Fitting a minibinder to a Streptomyces DJ-1/PfpI family protein

The site on this DJ-1/PfpI family protein from Streptomyces posed a mixed chemical problem. A binder had to satisfy the backbone hydrogen-bonding groups of a strand edge and cover the nonpolar side chains beside it, while accommodating loops rich in proline and arginine. All structures and binding effects described here were computed, and none has been tested by experiment.

Target sequence: MAQRTVLLILFDGVQSLDVTGPLEVFAGAELQAPGSYGIRTASLDGAPVRTSSGLTLAPDTSLAAAPAPHTLLVPRRPGAPGARPPP

Starting binder sequence: PGNIPFTPSGPPKEAKRRLKKFEKEVDETFPDPEERKLREAIKKMARKSFEKYLNDGGNYPPV

In silico complex, binder last:
Amino acid sequence: MAQRTVLLILFDGVQSLDVTGPLEVFAGAELQAPGSYGIRTASLDGAPVRTSSGLTLAPDTSLAAAPAPHTLLVPRRPGAPGARPPP
Amino acid sequence: PGNIPFTPSGPPKEAKRRLKKFEKEVDETFPDPEERKLREAIKKMARKSFEKYLNDGGNYPPV
């Protein structure tokens, strides 16, 4: 049975809202329709990362070990092309 | 939100075009030489997803 898997990439300097936002969206979808989505996180080598705000996040897996997802999500860096405009 | 998404779907030529666009955005997001391993690993994963989509005959469920 095909499950829609989502892999969210973590890295040092990631903005925590760009991680927690997708996690809440997909957790909500799973609550509404169990088995619909599986979201996991990965860092390059599987090591914990530090967010720009100072949180430490432990990923579920490394990029090398993760199975190919249905959807891959990559948080943008502040100031990168396409970054969120300031308020 | 500030995420770059990649989901292979639709006709294979369109899915490949989205893959190339995604890879360009990854290069733009992680431009520093110190980030080479990260951006290459991300692009490799996207290519794995695209190849899986092709092998499955383009039957990935929509997001």
């Amino acid at each position: 049975m095909a499950q829609r898997t989502v892999l969210l990439i973590l890295f040092d300097g990631v903005q925590s809202l760009d991680v927690t936002g997708p996690l809440e969206v997909f957790a909500g979808a799973e609550l509404q329709a169990p088995g619909s989505y599986g979201i996991r996180t990965a860092s390059l080598d599987g090591a914990p990362v530090r967010t720009s705000s100072g949180l430490t996040l432990a990923p579920d897996t490394s990029l090398a070990a993760a199975p190919a997802p249905h959807t891959l999500l990559v948080p943008r860096r502040p100031g990168a092309p396409g970054a969120r405009p300031p308020p | 939100p500030g995420n770059i998404p990649f989901t292979p779907s639709g006709p294979p030529k369109e899915a490949k075009r989205r893959l190339k666009k995604f890879e360009k955005e990854v290069d733009e997001t992680f431009p520093d030489p110190e980030e080479r391993k990260l951006r290459e690993a991300i692009k490799k994963m996207a290519r794995k997803s695209f190849e899986k989509y092709l092998n499955d005959g383009g039957n990935y469920p929509p997001v």

In the starting model, binder Ile4 and Phe6 paired through their backbones with target Val74 and Leu72. Two binder helices lay against the adjoining surface, and the C-terminal loop reached target Arg4 and His70. Each trial made one replacement in the best design so far, called the parent.

The first trial, Phe30Gln, altered a binder loop residue that rested against target Phe11, Val74 and Arg77. The replacement was predicted to weaken binding. Glutamine lost Val74 but formed hydrogen bonds to Arg77 and the Pro75 backbone. These bonds may not have repaid the cost of stripping water from an amide in partly nonpolar surroundings, and phenylalanine was kept.

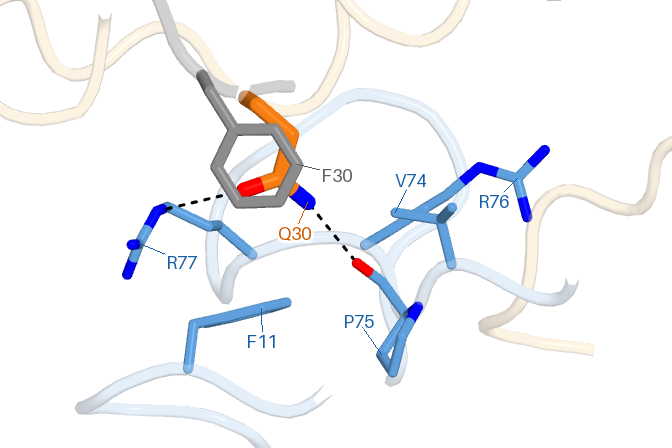
Phe30Gln near target Phe11, Val74, Pro75 and Arg77, with the old side chain in gray, the new one in orange and target residues in blue. These views use one predicted model apiece and draw its polar contacts as dashes; the discussion ignores those that don't recur across predictions.

Ala41Gln lengthened a side chain on the binder's second helix that touched target Leu63. In the model, this form gripped the target about as tightly as the parent. Glutamine kept Leu63 and also reached Leu44, which suggested spare room but little reward for filling it this way. The parent was unchanged.

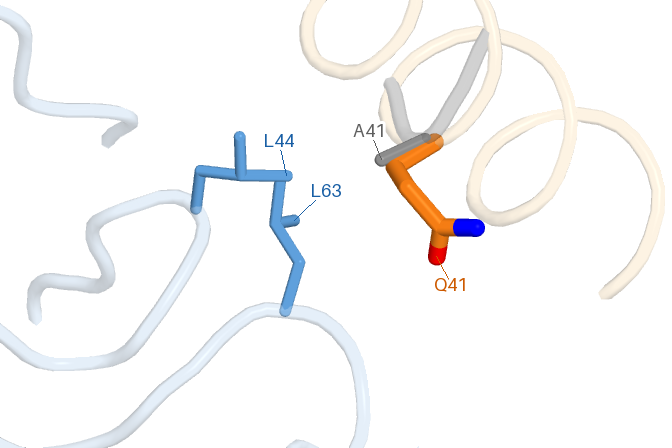
Ala41Gln beside target Leu44 and Leu63.

In the binder's C-terminal loop, Pro61Ser removed a ring that lay against target Arg4 and His70, at a residue whose backbone also hydrogen-bonded to His70. The variant tied with the parent on predicted affinity and was not adopted. Serine made no lasting contact, and binder Pro62 lost its hydrogen bond to Arg4, so these peripheral interactions seemed to contribute little.

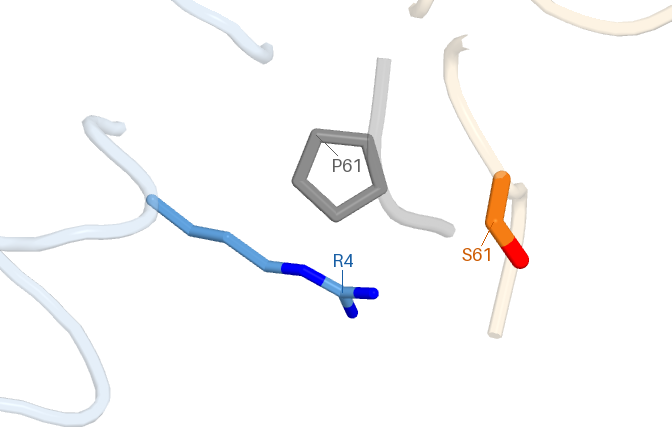
Pro61Ser near target Arg4, with the old binder superimposed on the new pose.

Met45Ile changed a second-helix residue nestled among target Leu7, Leu63, Ala66, Pro69 and Leu72. Its computed binding was about the same as the parent's. The shorter, branched isoleucine no longer reached Leu7 or Leu63, but the remaining nonpolar contacts apparently sufficed. Methionine stayed.

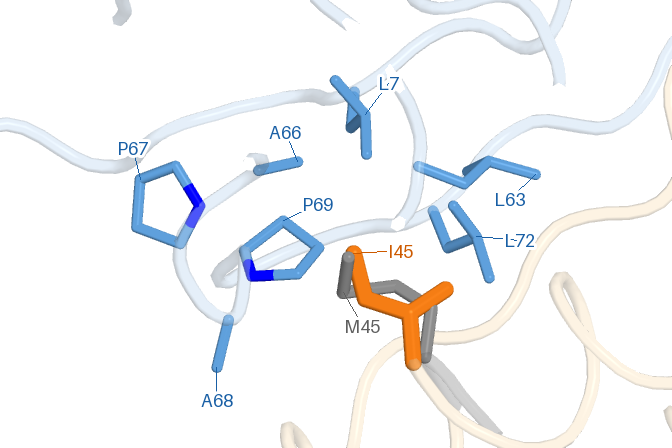
Met45Ile among target Leu7, Leu63, Ala66, Pro69 and Leu72.

Tyr60Trp enlarged an aromatic residue in the binder's C-terminal loop that leaned on target His70. The predicted result was improved binding, and this variant became the parent. Tryptophan retained His70 and added Pro69, probably because the broader indole covered more of this target loop.

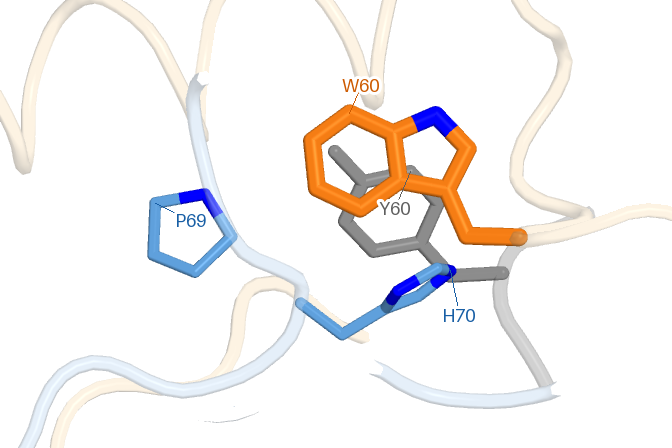
Tyr60Trp against target Pro69 and His70.

Phe30Met placed a flexible nonpolar chain where the binder's ring had met target Phe11, Val74 and Arg77. The models suggested that this variant bound about as strongly as the parent, and it was set aside. Methionine kept only Phe11. Neither an aromatic ring nor the Val74 contact therefore appeared essential here, which pointed to polarity as glutamine's drawback.

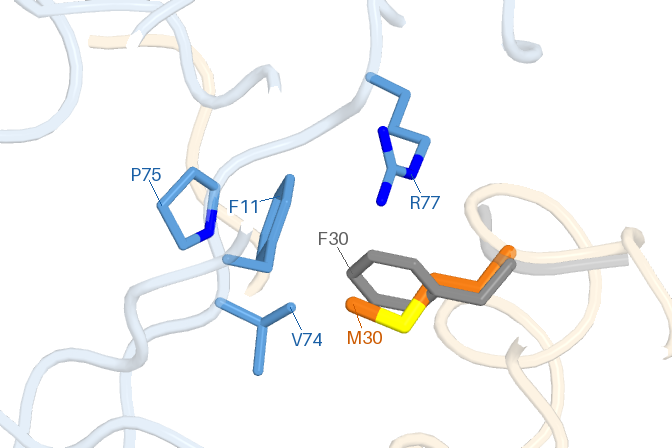
Phe30Met near target Phe11, Val74 and Arg77.

Pro8Lys altered the loop after the binder's strand, where proline only grazed target His70. It was predicted to weaken binding greatly and was discarded. Lysine gained both packing and a backbone hydrogen bond with His70, so the contacts did not explain the result. One possibility was that proline's restricted backbone held this segment in a favorable shape.

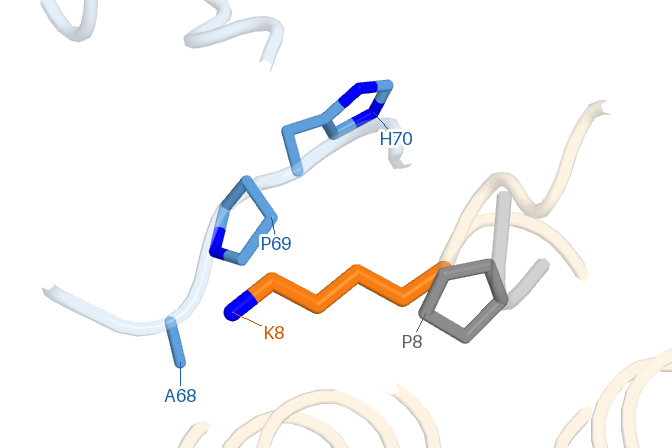
Pro8Lys beside target Ala68, Pro69 and His70.

Phe30Tyr added a hydroxyl to the binder ring lying against target Phe11, Val74 and Arg77. This form was expected to hold the target less tightly, so phenylalanine remained. Tyrosine preserved those contacts and, like glutamine, hydrogen-bonded to the Pro75 backbone. Both polar replacements had fared worse than their parents while methionine had not, suggesting that a polar group cost more here than its hydrogen bond returned.

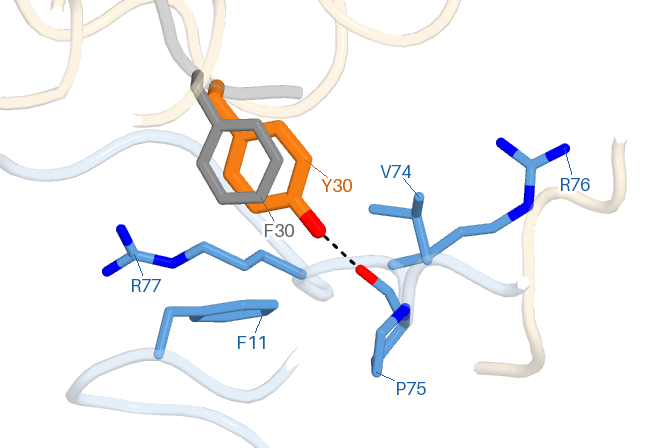
Phe30Tyr among target Phe11, Val74, Pro75 and Arg77.

Pro31Trp changed the neighboring binder loop residue, which had no persistent contact with the target. On predicted affinity the variant drew level with the parent and was not retained. Tryptophan found no stable partner either, so its large surface presumably went unused.

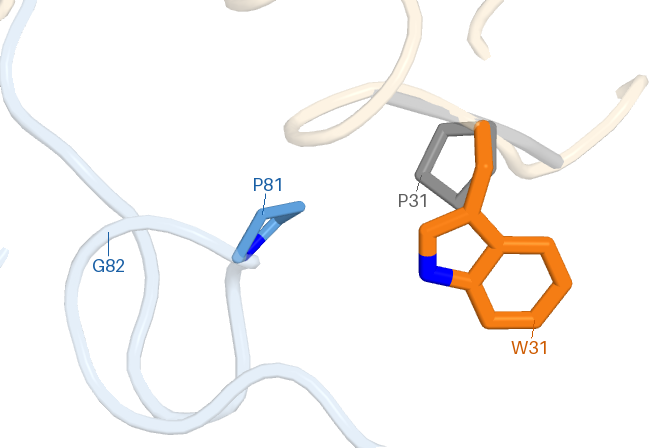
Pro31Trp near target Pro81 and Gly82.

Met45Trp introduced a bulky ring where the binder's methionine now touched target Leu7, Leu63, Ala66, Ala68, Pro69 and Leu72. Its modeled binding was far inferior, and methionine was kept. Tryptophan lost Leu63 and Ala66, while binder Ala41 also parted from Leu63. Since isoleucine had given up Leu63 without penalty, the likelier cause was a rigid indole too large for the hollow, which disturbed the seating of the helix.

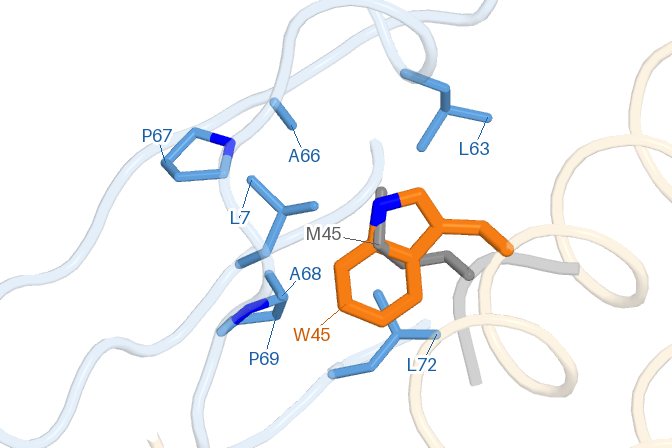
Met45Trp among target Leu7, Leu63, Ala66, Ala68, Pro69 and Leu72.

Lys13Glu reversed a charge on the binder's first helix, at a position that did not engage the target. Predicted binding was essentially unaffected, and the parent stood. Glutamate also made no contact, and was probably too distant for its charge to matter.

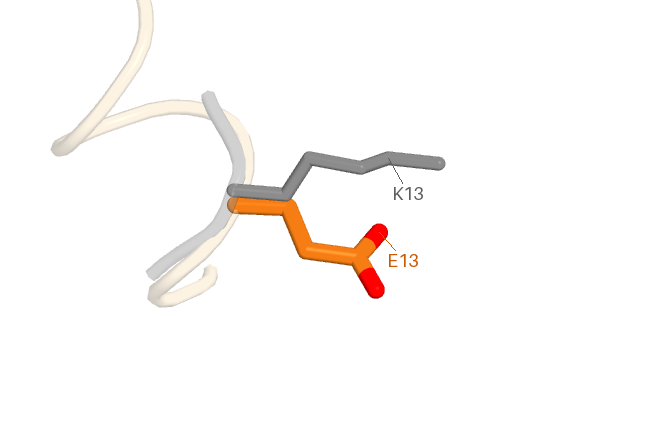
Lys13Glu, with no target residue close enough to be drawn.

Pro5Ile lay within the binder's strand, where proline only brushed target Leu72 and Leu73. According to the models, the variant probably bound more strongly, and it became the parent, carrying Trp60 with it. Isoleucine settled against Thr71 and Leu73, and binder Thr7 gained contact with target His70. A beta-branched residue suits an extended strand better than proline does, so both backbone preference and added nonpolar contact may have helped.

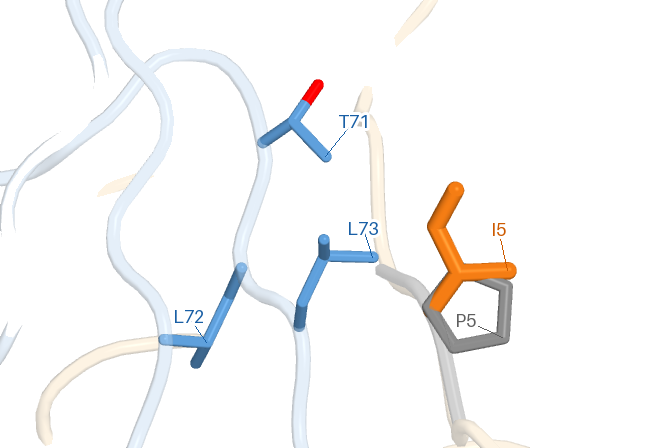
Pro5Ile alongside target Thr71, Leu72 and Leu73.

Lys21Glu reversed another charge on the binder's first helix, again at a residue without a regular target partner. It was predicted to leave binding much as it was and was not carried forward. Glutamate likewise touched nothing on the target, consistent with a position facing solvent.

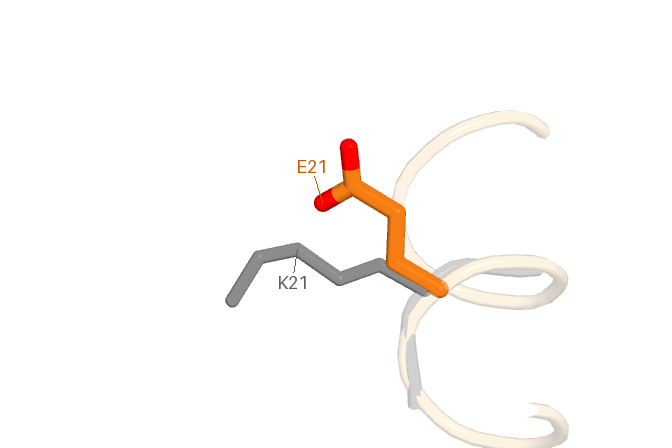
Lys21Glu, with no target residue near enough to be shown.

Lys37Ala shortened a residue on the binder's second helix that made only glancing contact with target Leu44. This form held the target about as firmly in the model, and lysine stayed. Alanine remained just as marginal to Leu44, implying that the long charged chain had added little.

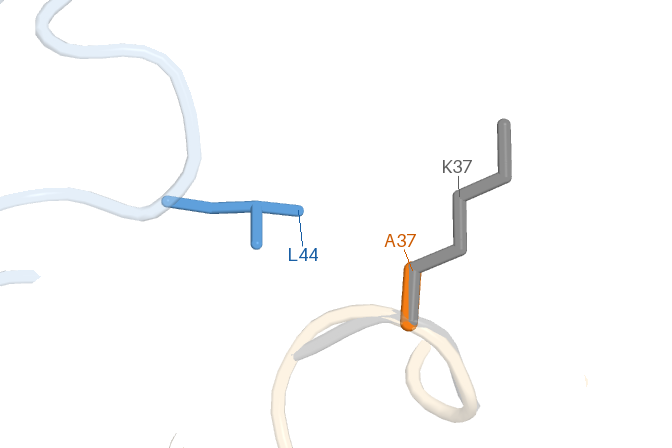
Lys37Ala near target Leu44.

Lys48Arg preserved the positive charge of a second-helix binder residue that skimmed target Ala68. The variant roughly matched the parent in computed affinity and was not adopted. Arginine hydrogen-bonded to the Ala66 backbone, but at the rim of the site such a bond probably offered little advantage over water.

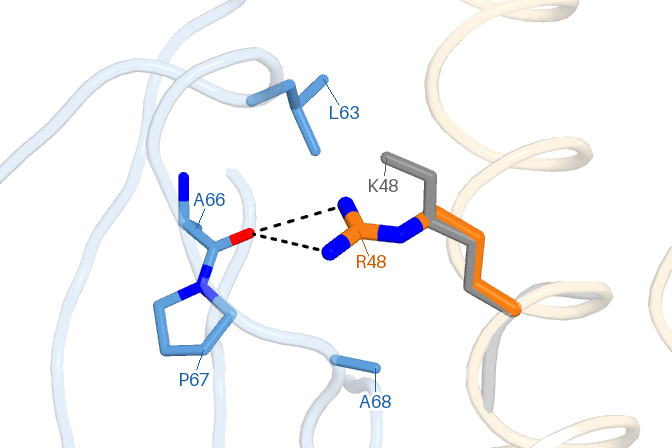
Lys48Arg beside target Ala66, Pro67 and Ala68.

Leu38Thr put a smaller, more polar residue on the binder's second helix, where leucine lay against target Phe11. Predicted binding was inferior to the parent's, and leucine was retained. Threonine lost Phe11 and scarcely reached Leu44, while binder Ile5 lost contact with target Thr71. Reduced cover of the Phe11 ring was the likely cause, although threonine's lower preference for helices may have contributed.

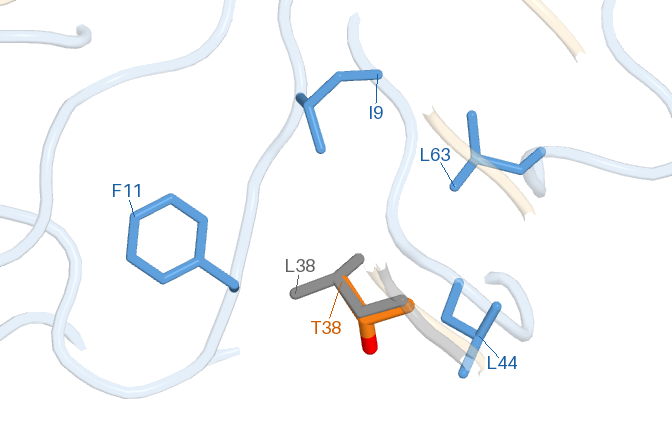
Leu38Thr near target Ile9, Phe11, Leu44 and Leu63.

Phe22Pro changed a residue within the binder's first helix whose ring covered target Leu72 and Val74. The prediction was for much poorer binding, and the parent was kept. Proline made no sustained contact, and binder Ile5 and Thr7 lost packing against the target as well. Removing the ring and inserting a helix-breaking residue could each have done harm, and this trial could not separate the two.

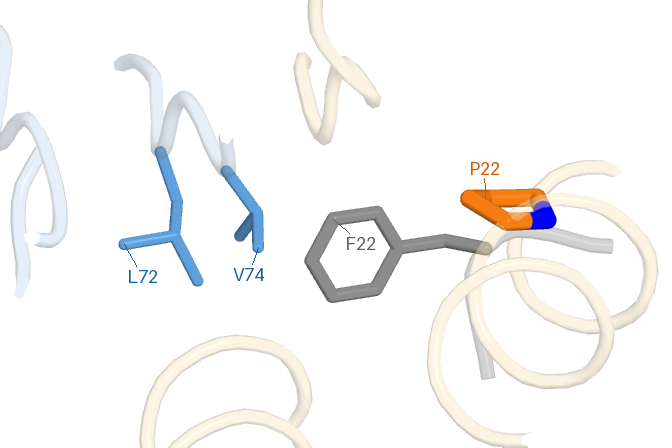
Phe22Pro near target Leu72 and Val74.

The best design overall combined Tyr60Trp with Pro5Ile. It was predicted to bind better than the starting design, and its interface was modeled with confidence. In this model Trp60 touched target His70 but no longer Pro69, leaving the reason for its benefit less certain.

Final binder sequence: PGNIIFTPSGPPKEAKRRLKKFEKEVDETFPDPEERKLREAIKKMARKSFEKYLNDGGNWPPV

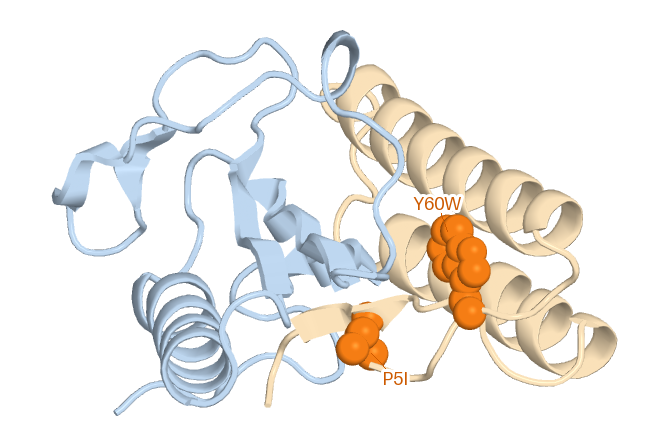
The final complex, with the target in pale blue, the binder in pale orange and the side chains that differ from the start as orange spheres.

Taken together, the predictions favored a binder that paired its strand with target Leu72 and Val74 and covered the adjacent nonpolar surface. On the binder, this meant isoleucine at position 5 against target Thr71 and Leu73, phenylalanine at 22 over Leu72 and Val74, and leucine at 38 with phenylalanine or methionine at 30 against Phe11. Position 45 suited a moderately sized nonpolar chain, either methionine or isoleucine, and position 60 did better with tryptophan than tyrosine beside His70. Salt bridges from binder Glu25 and Glu35 to target Arg76 and Arg77 were present in both the starting and final models, although neither glutamate was varied.

The models argued against polar groups at binder position 30, threonine at 38, tryptophan at 45, proline at 22 and lysine in place of Pro8. Replacements at 13, 21, 31, 37, 41, 48 and 61 made little difference. Extra hydrogen bonds alone were a poor guide to predicted affinity, and both gains came from nonpolar side chains placed along the target stretch from Pro69 to Leu73.